# A minibinder against YtkD, position by position

A phenylalanine stands out in the site considered here, on a strand whose backbone is free to pair with a strand from another protein. Beside it runs a helix rich in charged and polar side chains. The site belongs to YtkD, a putative 8-oxo-dGTP diphosphatase from Bacillota, and its designed partner is a minibinder of 77 residues.

Target sequence: MIKVNFYKWNEVNDKDLLFAVIVSRYKDKWILSKHKERNTWEIPGGHRELGEEIKNTAIRELQEETGANIFDIKPICVYSVTKDDTDNTKHPTETFGGLFFAEVSEVRKLPNLEIEKIDFFDYLPKELTYPEIQPKLLKKVISFIEK

Starting binder sequence: MRRWSRASASSLSAQRWFDRLLAEFAEERPDGTIRVVLEPPDDPEEFRAYVRRSSARRREWLRSAFGGYYDRVMAAE

Predicted structure:
Amino acid sequence: MIKVNFYKWNEVNDKDLLFAVIVSRYKDKWILSKHKERNTWEIPGGHRELGEEIKNTAIRELQEETGANIFDIKPICVYSVTKDDTDNTKHPTETFGGLFFAEVSEVRKLPNLEIEKIDFFDYLPKELTYPEIQPKLLKKVISFIEK
Amino acid sequence: MRRWSRASASSLSAQRWFDRLLAEFAEERPDGTIRVVLEPPDDPEEFRAYVRRSSARRREWLRSAFGGYYDRVMAAE
Repeated sequence: MIKVNFYKWNEVNDKDLLFAVIVSRYKDKWILSKHKERNTWEIPGGHRELGEEIKNTAIRELQEETGANIFDIKPICVYSVTKDDTDNTKHPTETFGGLFFAEVSEVRKLPNLEIEKIDFFDYLPKELTYPEIQPKLLKKVISFIEK
Repeated sequence: MRRWSRASASSLSAQRWFDRLLAEFAEERPDGTIRVVLEPPDDPEEFRAYVRRSSARRREWLRSAFGGYYDRVMAAE
């Protein structure tokens, strides 16, 4: 069982945030990416590199996974993923990431790396790479920005 | 103890060149929003030096972000 928890920004030290995920929007549609090795869509994101601040991870990964070149990005919150194995007699491992929102103004050619293509969605598709996580992240961002 | 604070700031300036590049094109506003505009760097020789020491993965990122600028700077070698 996978659990998603949310924390205020700054409740977890920057260096302990292992990844950044960027809920991003272009012309009022959500940007999702499809990895070359998968048949599913996902919210852009990726792991922090050694010595990198998490905000720079978010900027780098957003460009890397969507080709975005001009955008406004801001932190929303910290989130965690806990994998709870019912056979596990030890406490489950909790990992933390930075959740960001980006309003994208310009998208250029996608880098030829892990991402096959991007597309723009009014609503999340059914074919998600992380169906137990990503809908919760999108909902959290929407609740934050729709005041 | 101020010397230790300055050494910490100096250690931050030793972050990878890529982080410095992003800081050049990222402007943080008072509300915490960061405006990012990825445009050609001002110093093509510094850019070329960074590309030459970068991994293939990072080179592809730079090529995507800066397009024709990347091609022109690297062709001038």

Every structure described here is computed, and every binding outcome is inferred from those models without any measurement.

In the starting model, the binder's second strand pairs with the target strand around F71. The binder's first helix rests against target N56 and R60, while its third helix covers target Q63 and E64 and the loop around target P111. Each candidate carries one swap and is compared with the baseline, the best design so far. A swap is carried forward only if it improves on that baseline.

## The paired strand and its surroundings

The first candidate carries I34L. Binder I34, in the second strand, lies against target K55 and I73 and forms a backbone hydrogen bond with the latter. The predicted effect is that binding becomes neither stronger nor weaker, so isoleucine stays. Leucine keeps the backbone bond but gives up the side-chain packing, which suggests that this packing can be spared in the starting design.

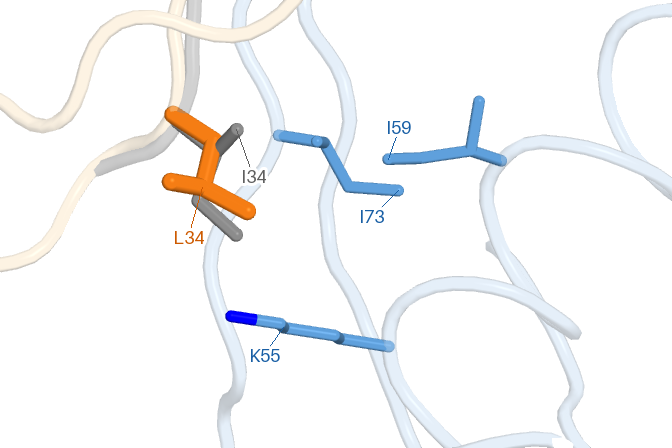
I34L beside target K55, I59 and I73, with the old side chain in gray, the new one in orange and target residues in blue. Each close-up shows one of several predicted models, with close polar atoms joined by dashes; the discussion ignores those that don't recur across predictions.

L38G removes a side chain from the loop just after that strand, where binder L38 rests on target N69 and pairs with its backbone. This candidate shows a large loss of predicted affinity. The backbone bond survives, but the binder shifts, and its F18, L22 and I34 leave target R60, N56 and K55, respectively. Glycine is flexible and offers little surface, so the leucine probably helps set the orientation of the whole binder.

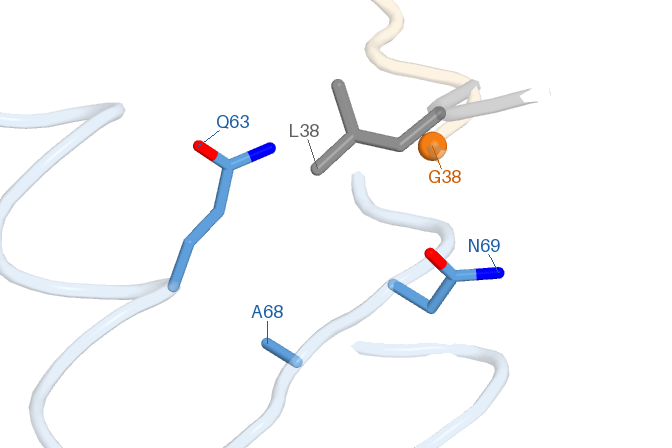
L38G near target Q63, A68 and N69.

V36Y places an aromatic ring in the second strand, where binder V36 contacts target I59 and F71 and hydrogen-bonds to the F71 backbone. The swap leaves a weaker binder in the prediction. Tyrosine retains these local contacts, yet binder L22 loses target N56 and binder W61 loses target R60. The hydrophobic patch seems to accept the larger ring only at a cost to the neighbouring helices.

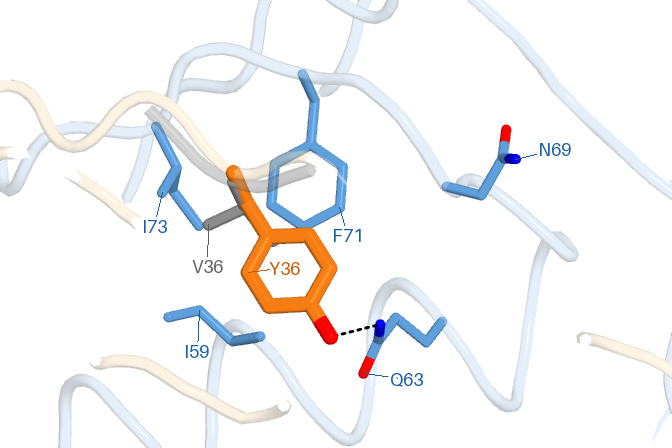
V36Y among target I59, Q63, N69, F71 and I73.

In the third helix, S64K replaces a serine that hydrogen-bonds to target Q63 and the backbone of target K109 while sitting against target P111. The swap makes modelled binding weaker. Lysine only grazes Q63 and P111, and binder R57 loses its salt bridge to target E64 and its contact with target L113. Either the missing hydrogen bonds or the difficulty of housing a long, charged side chain could be responsible.

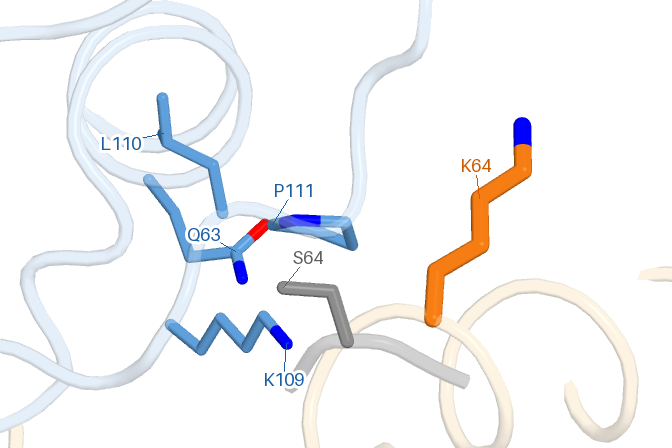
S64K with target Q63, K109, L110 and P111.

V37M alters the binder strand residue that lies against target I70. The predicted outcome for engagement of the target is a large loss. The binder can no longer be placed reliably, so there are no new contacts to interpret. Valine's branched side chain favors strand geometry, and a flexible methionine may support the pairing less well, although this remains conjecture.

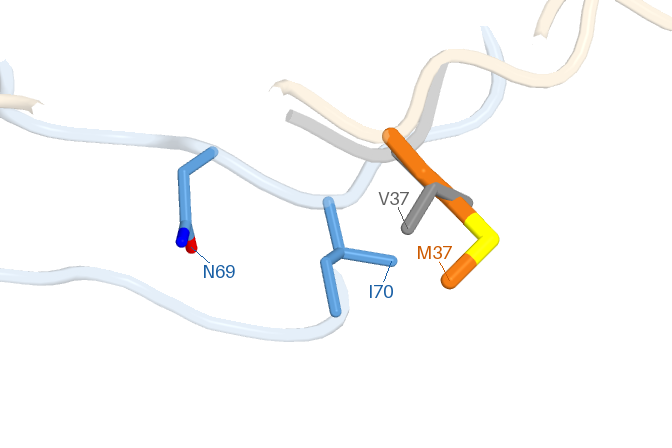
V37M alongside target N69 and I70.

## The helical contacts

A65I enlarges a third-helix alanine whose backbone hydrogen-bonds to target N69 and R108. The binder with this swap is predicted to underperform the baseline. Those bonds disappear, the isoleucine merely brushes target Q63, and binder R57 loses its hold on target E64, L113 and E114. A bulky, branched residue probably keeps the helix from settling as closely as alanine allows.

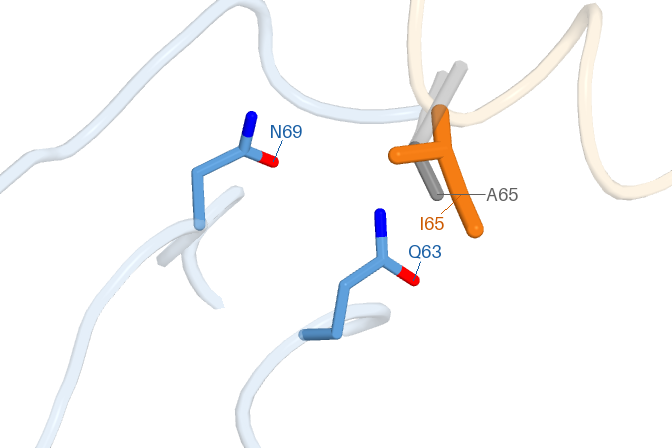
A65I next to target Q63 and N69.

R57N shortens and neutralizes a third-helix residue that forms salt bridges with target E64 and E114 and leans on target L113. The expected effect is that binding gets much weaker. Asparagine finds no lasting partner, and the salt bridge from binder R58 to target E49 also goes, as does the hydrogen bond from binder E60 to target N112. This acidic region appears to call for the reach and positive charge of arginine.

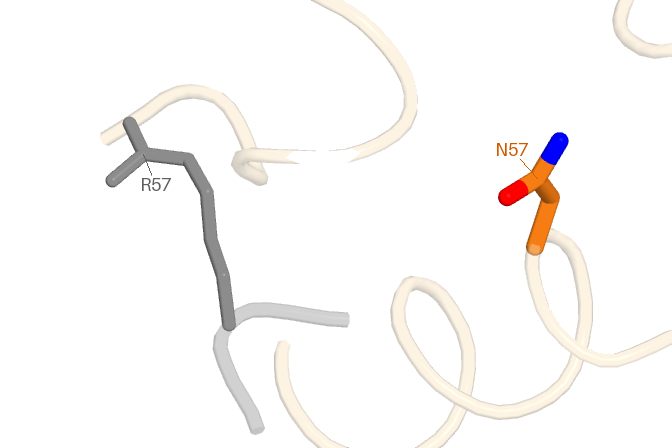
R57N, with the old binder laid onto the new pose and no target residue close enough to draw.

W61M removes a large ring from the same helix. Binder W61 covers target R60, Q63 and E64 and hydrogen-bonds to Q63 and the R60 backbone. The result is approximate parity in predicted affinity, and tryptophan is retained. Methionine settles against target Q63 and P111, and binder S64 gains a hydrogen bond to the backbone of target L110, although binder F18, L22 and I34 lose packing. The new contacts may offset the lost ones.

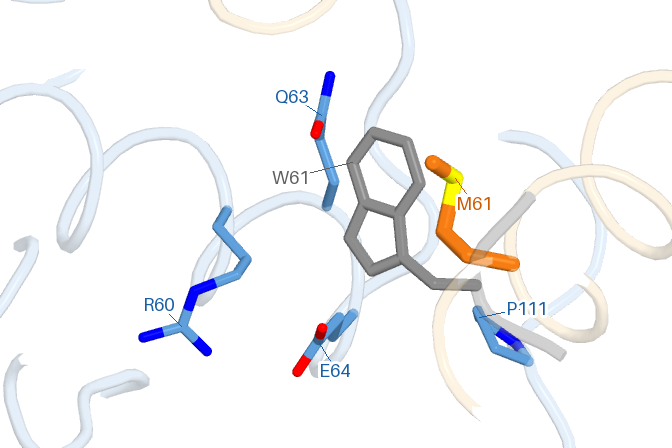
W61M among target R60, Q63, E64 and P111.

In the first helix, F18L replaces a phenylalanine that rests on target R60. The swap leaves a binder predicted to be weaker. Leucine scarcely reaches the arginine, and binder I34 loses its packing with target I73. A flat aromatic face probably suits the long arginine side chain better than a shorter aliphatic group does.

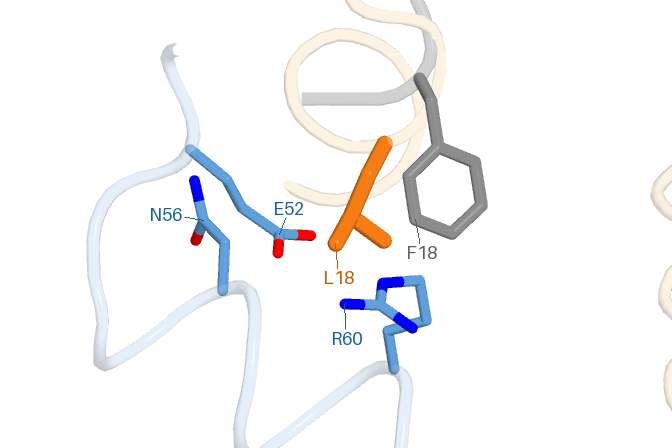
F18L near target E52, N56 and R60.

S64F returns to the binder serine that contacts target Q63, K109 and P111. This swap makes computed binding much weaker. The ring does lie against Q63 and P111, but the serine's hydrogen bonds are gone, and binder R57 again parts from target E64 and L113. Since lysine and phenylalanine cause similar losses despite their different chemistry, bulk is a plausible common cause.

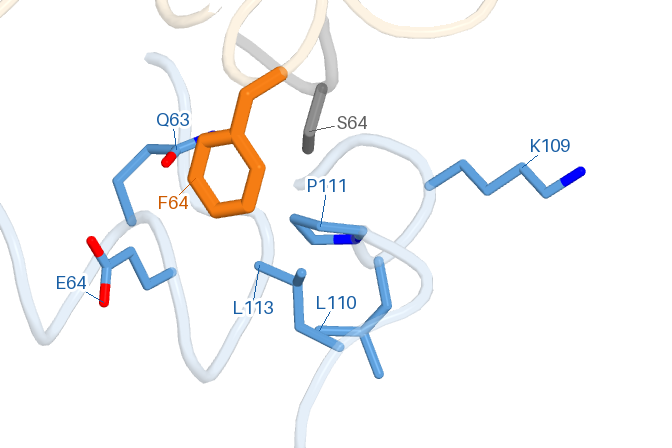
S64F with target Q63, E64, K109, L110, P111 and L113.

## The strand entrance, third helix and terminus

G32L adds a side chain early in the binder's second strand, where glycine makes only glancing contact with target I73, K74 and P75. The modelled outcome for engagement is a large loss. Leucine touches those residues just as lightly, but the binder moves. Despite some new packing elsewhere, it loses the salt bridge from its R29 to target D72 and the first-helix packing on target N56 and R60. Glycine may permit a backbone shape that leucine cannot easily adopt.

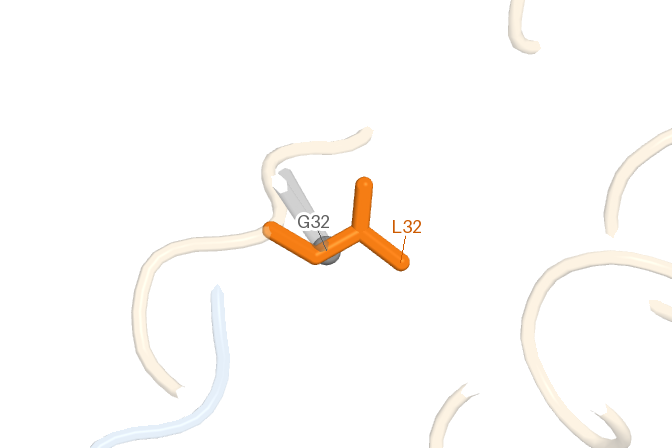
G32L, with no target residue near enough to be drawn.

S64A removes the hydroxyl from the binder serine that hydrogen-bonds to target Q63 and K109 and lies against target P111. The binder with this swap is predicted to outbind the baseline, and it becomes the new baseline. Alanine keeps only the contact with P111, and binder E60 lets go of target N112, so added contacts do not explain the gain. Taken with lysine and phenylalanine, the result suggests that small size matters more here than hydrogen bonding. Alanine also favors a helix and offers a nonpolar methyl group to the proline ring.

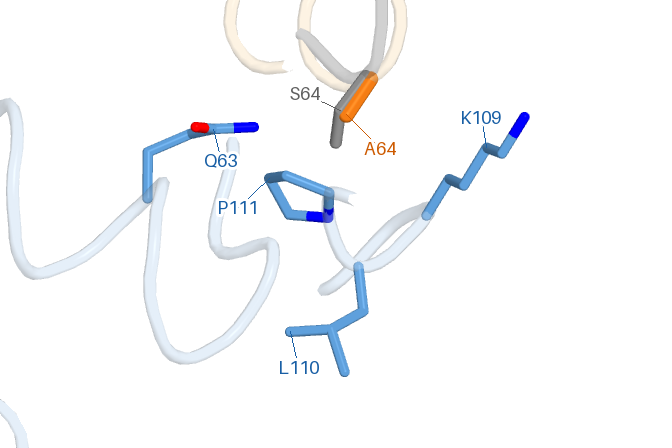
S64A beside target Q63, K109, L110 and P111.

On that background, R58H replaces a third-helix arginine that forms a salt bridge with target E49 but also lies near the positive charge of target R60. The candidate shows a gain in predicted affinity, and R58H joins S64A in the baseline. Histidine makes only faint contact with E49, while binder Q15 gains packing on target G51 and some packing elsewhere is lost. Because histidine is mostly uncharged at neutral pH, relief of repulsion from R60 may outweigh the missing salt bridge.

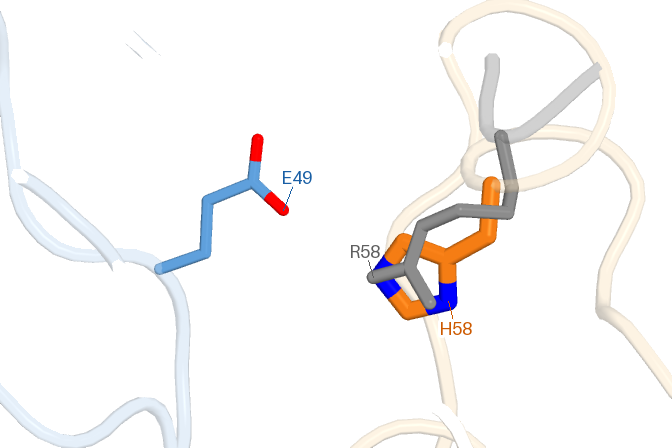
R58H and target E49, with the old binder laid onto the new pose.

E77Q neutralizes the side chain of the binder's C-terminal residue, which has no persistent contact with the target. The predicted effect is that binding gets much weaker. Glutamine is equally detached, yet binder L12 loses target L50 and binder Q15 loses target G51 and E52, while binder R57 regains target L113 and E114. The local contacts do not explain this result.

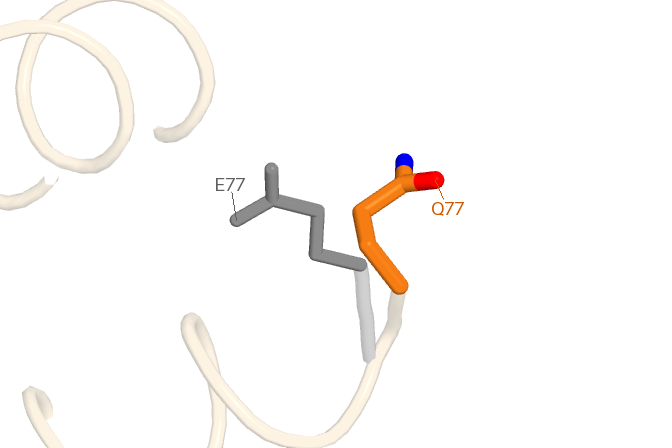
E77Q, with the old binder superposed on the new pose and no target residue within drawing range.

## Around the target helix and its neighbouring strand

W61L puts a branched aliphatic residue in place of the binder tryptophan, which still spans target R60, Q63 and E64 and retains its hydrogen bonds. The swap leaves a much weaker binder in the model. Leucine contacts target E64, P111 and L113, the binder changes position, and its L12 and Q15 lose their packing on the target loop from L50 to E52. Methionine kept contact with target Q63 whereas leucine does not, which may account for the difference. The two swaps are made on different baselines, however, so the comparison is imperfect.

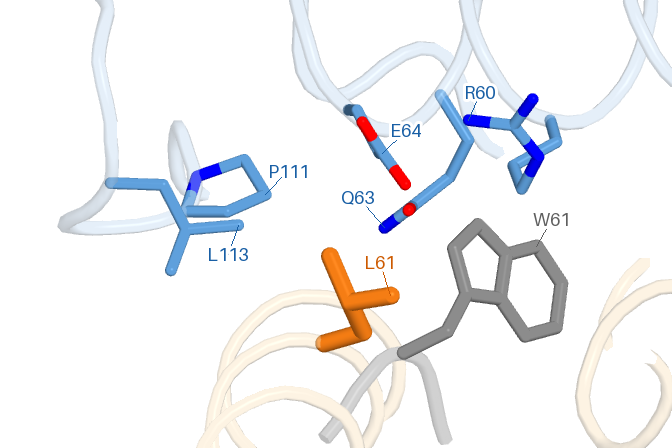
W61L among target R60, Q63, E64, P111 and L113.

In the first helix, D19N neutralizes an aspartate that hydrogen-bonds to target N56 and lies close to the similarly charged target E53. The swap makes essentially no difference to predicted binding, and aspartate stays. Asparagine preserves the hydrogen bond and removes the repulsion, which suggests that this repulsion costs little.

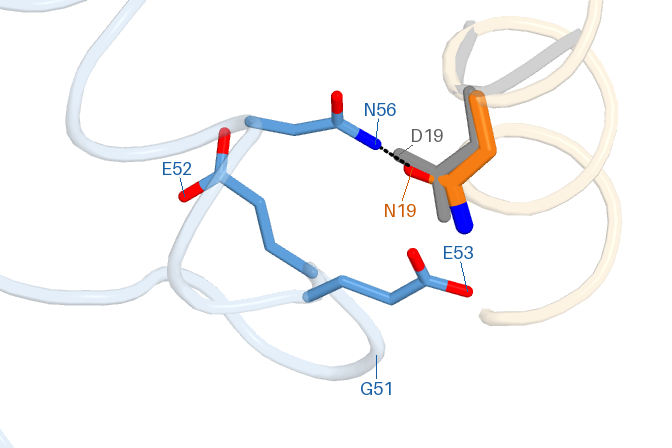
D19N near target G51, E52, E53 and N56.

I34L is now made on the baseline carrying S64A/R58H, where binder I34 rests on target K55 and pairs with the backbone of target I73. The computed outcome for engagement is a large loss. No dependable placement of the binder emerges, so contacts cannot supply a reason. The same swap is neutral in the starting design, a warning that tolerance seen in one sequence need not carry over to a close relative.

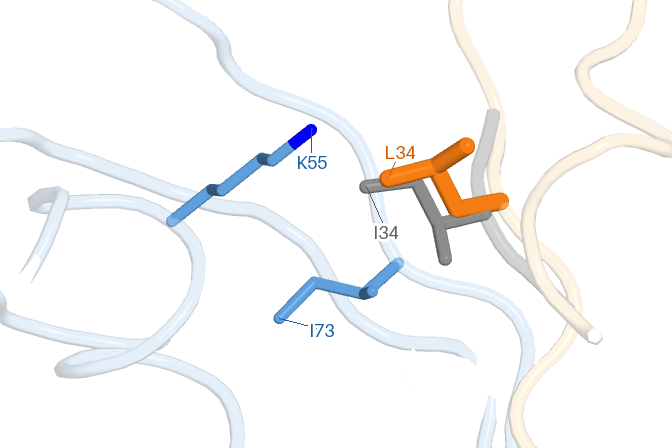
I34L beside target K55 and I73.

L38F enlarges the binder loop residue that now lies against target Q63 and N69 and bonds to the N69 backbone. The binder with this swap is expected to fall far short of the baseline. Phenylalanine keeps these contacts and also reaches target F71, but the binder is repositioned and its Q15 leaves target G51 and E52. Together with the glycine result, this suggests that a side chain of intermediate size best maintains the binder's orientation.

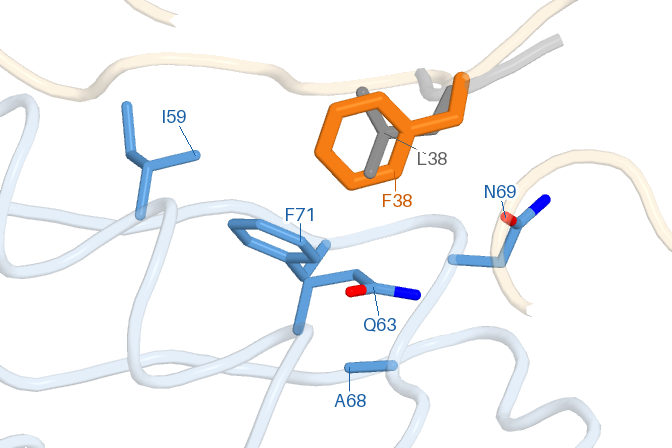
L38F with target I59, Q63, A68, N69 and F71.

D19Q puts a longer, neutral side chain in place of the binder aspartate that bonds to target N56 and sits near target E53. The predicted effect is that binding gets much weaker. Glutamine hydrogen-bonds to the backbone of target G51 instead of to N56. Although some contacts form elsewhere, binder Q15 loses target G51 and E52, and binder L38 loses target Q63. Since asparagine is tolerated, the extra length is a likelier cause than the loss of charge, and the swap is not kept.

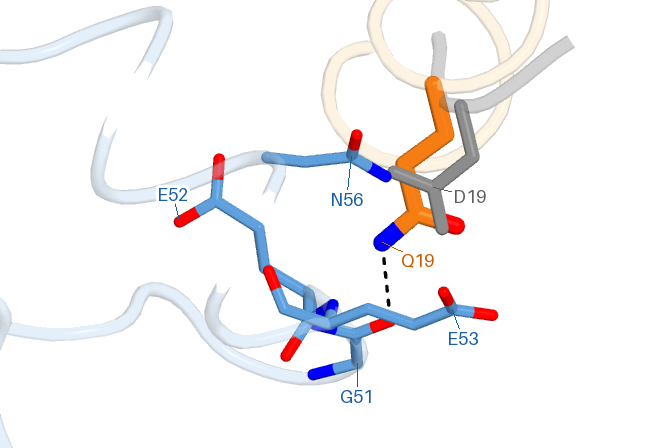
D19Q alongside target G51, E52, E53 and N56.

## The interface as a whole

The best design carries S64A/R58H. It is predicted to bind far better than the starting design, and its interface is modelled with confidence.

Final binder sequence: MRRWSRASASSLSAQRWFDRLLAEFAEERPDGTIRVVLEPPDDPEEFRAYVRRSSARHREWLRAAFGGYYDRVMAAE

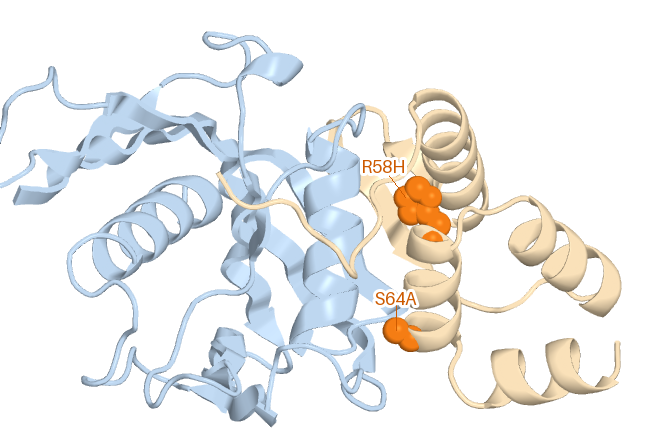
The final complex, with the target in pale blue, the binder in pale orange and the side chains changed by S64A/R58H as orange spheres.

The predictions favor a binder strand that pairs with the target backbone at N69, F71 and I73 and presents modestly sized hydrophobic side chains. Binder I34 lies against target K55, binder V36 against target I59 and F71, and binder V37 against target I70. Glycine at binder position 32 and leucine at 38 appear to hold this segment in place. Larger residues at 32, 36, 37 and 38 are disfavored, as is glycine at 38, and leucine is an unreliable substitute at 34.

In the binder's third helix, the models favor a long, positive side chain at 57, which in the final design bridges to target E49 and E64. They prefer histidine to arginine at 58, where the arginine lies near target R60. Position 61 is well served by tryptophan across target R60, Q63 and E64, with methionine an equal alternative in the starting design and leucine disfavored in the final one. Positions 64 and 65 do best with alanine, against target P111 and Q63 respectively, and bulk at either is to be avoided.

In the binder's first helix, the predictions favor an aromatic ring at 18 against target R60 and a short polar residue at 19, aspartate or asparagine, bonded to target N56. The packing of binder L12 and Q15 on the target loop from L50 to E52 also seems worth preserving, since several poorly predicted candidates lose some or all of it. Across the site, the models favor side chains that let the strand and both contacting helices sit on the target together, and an added local contact is of little value if it displaces the rest.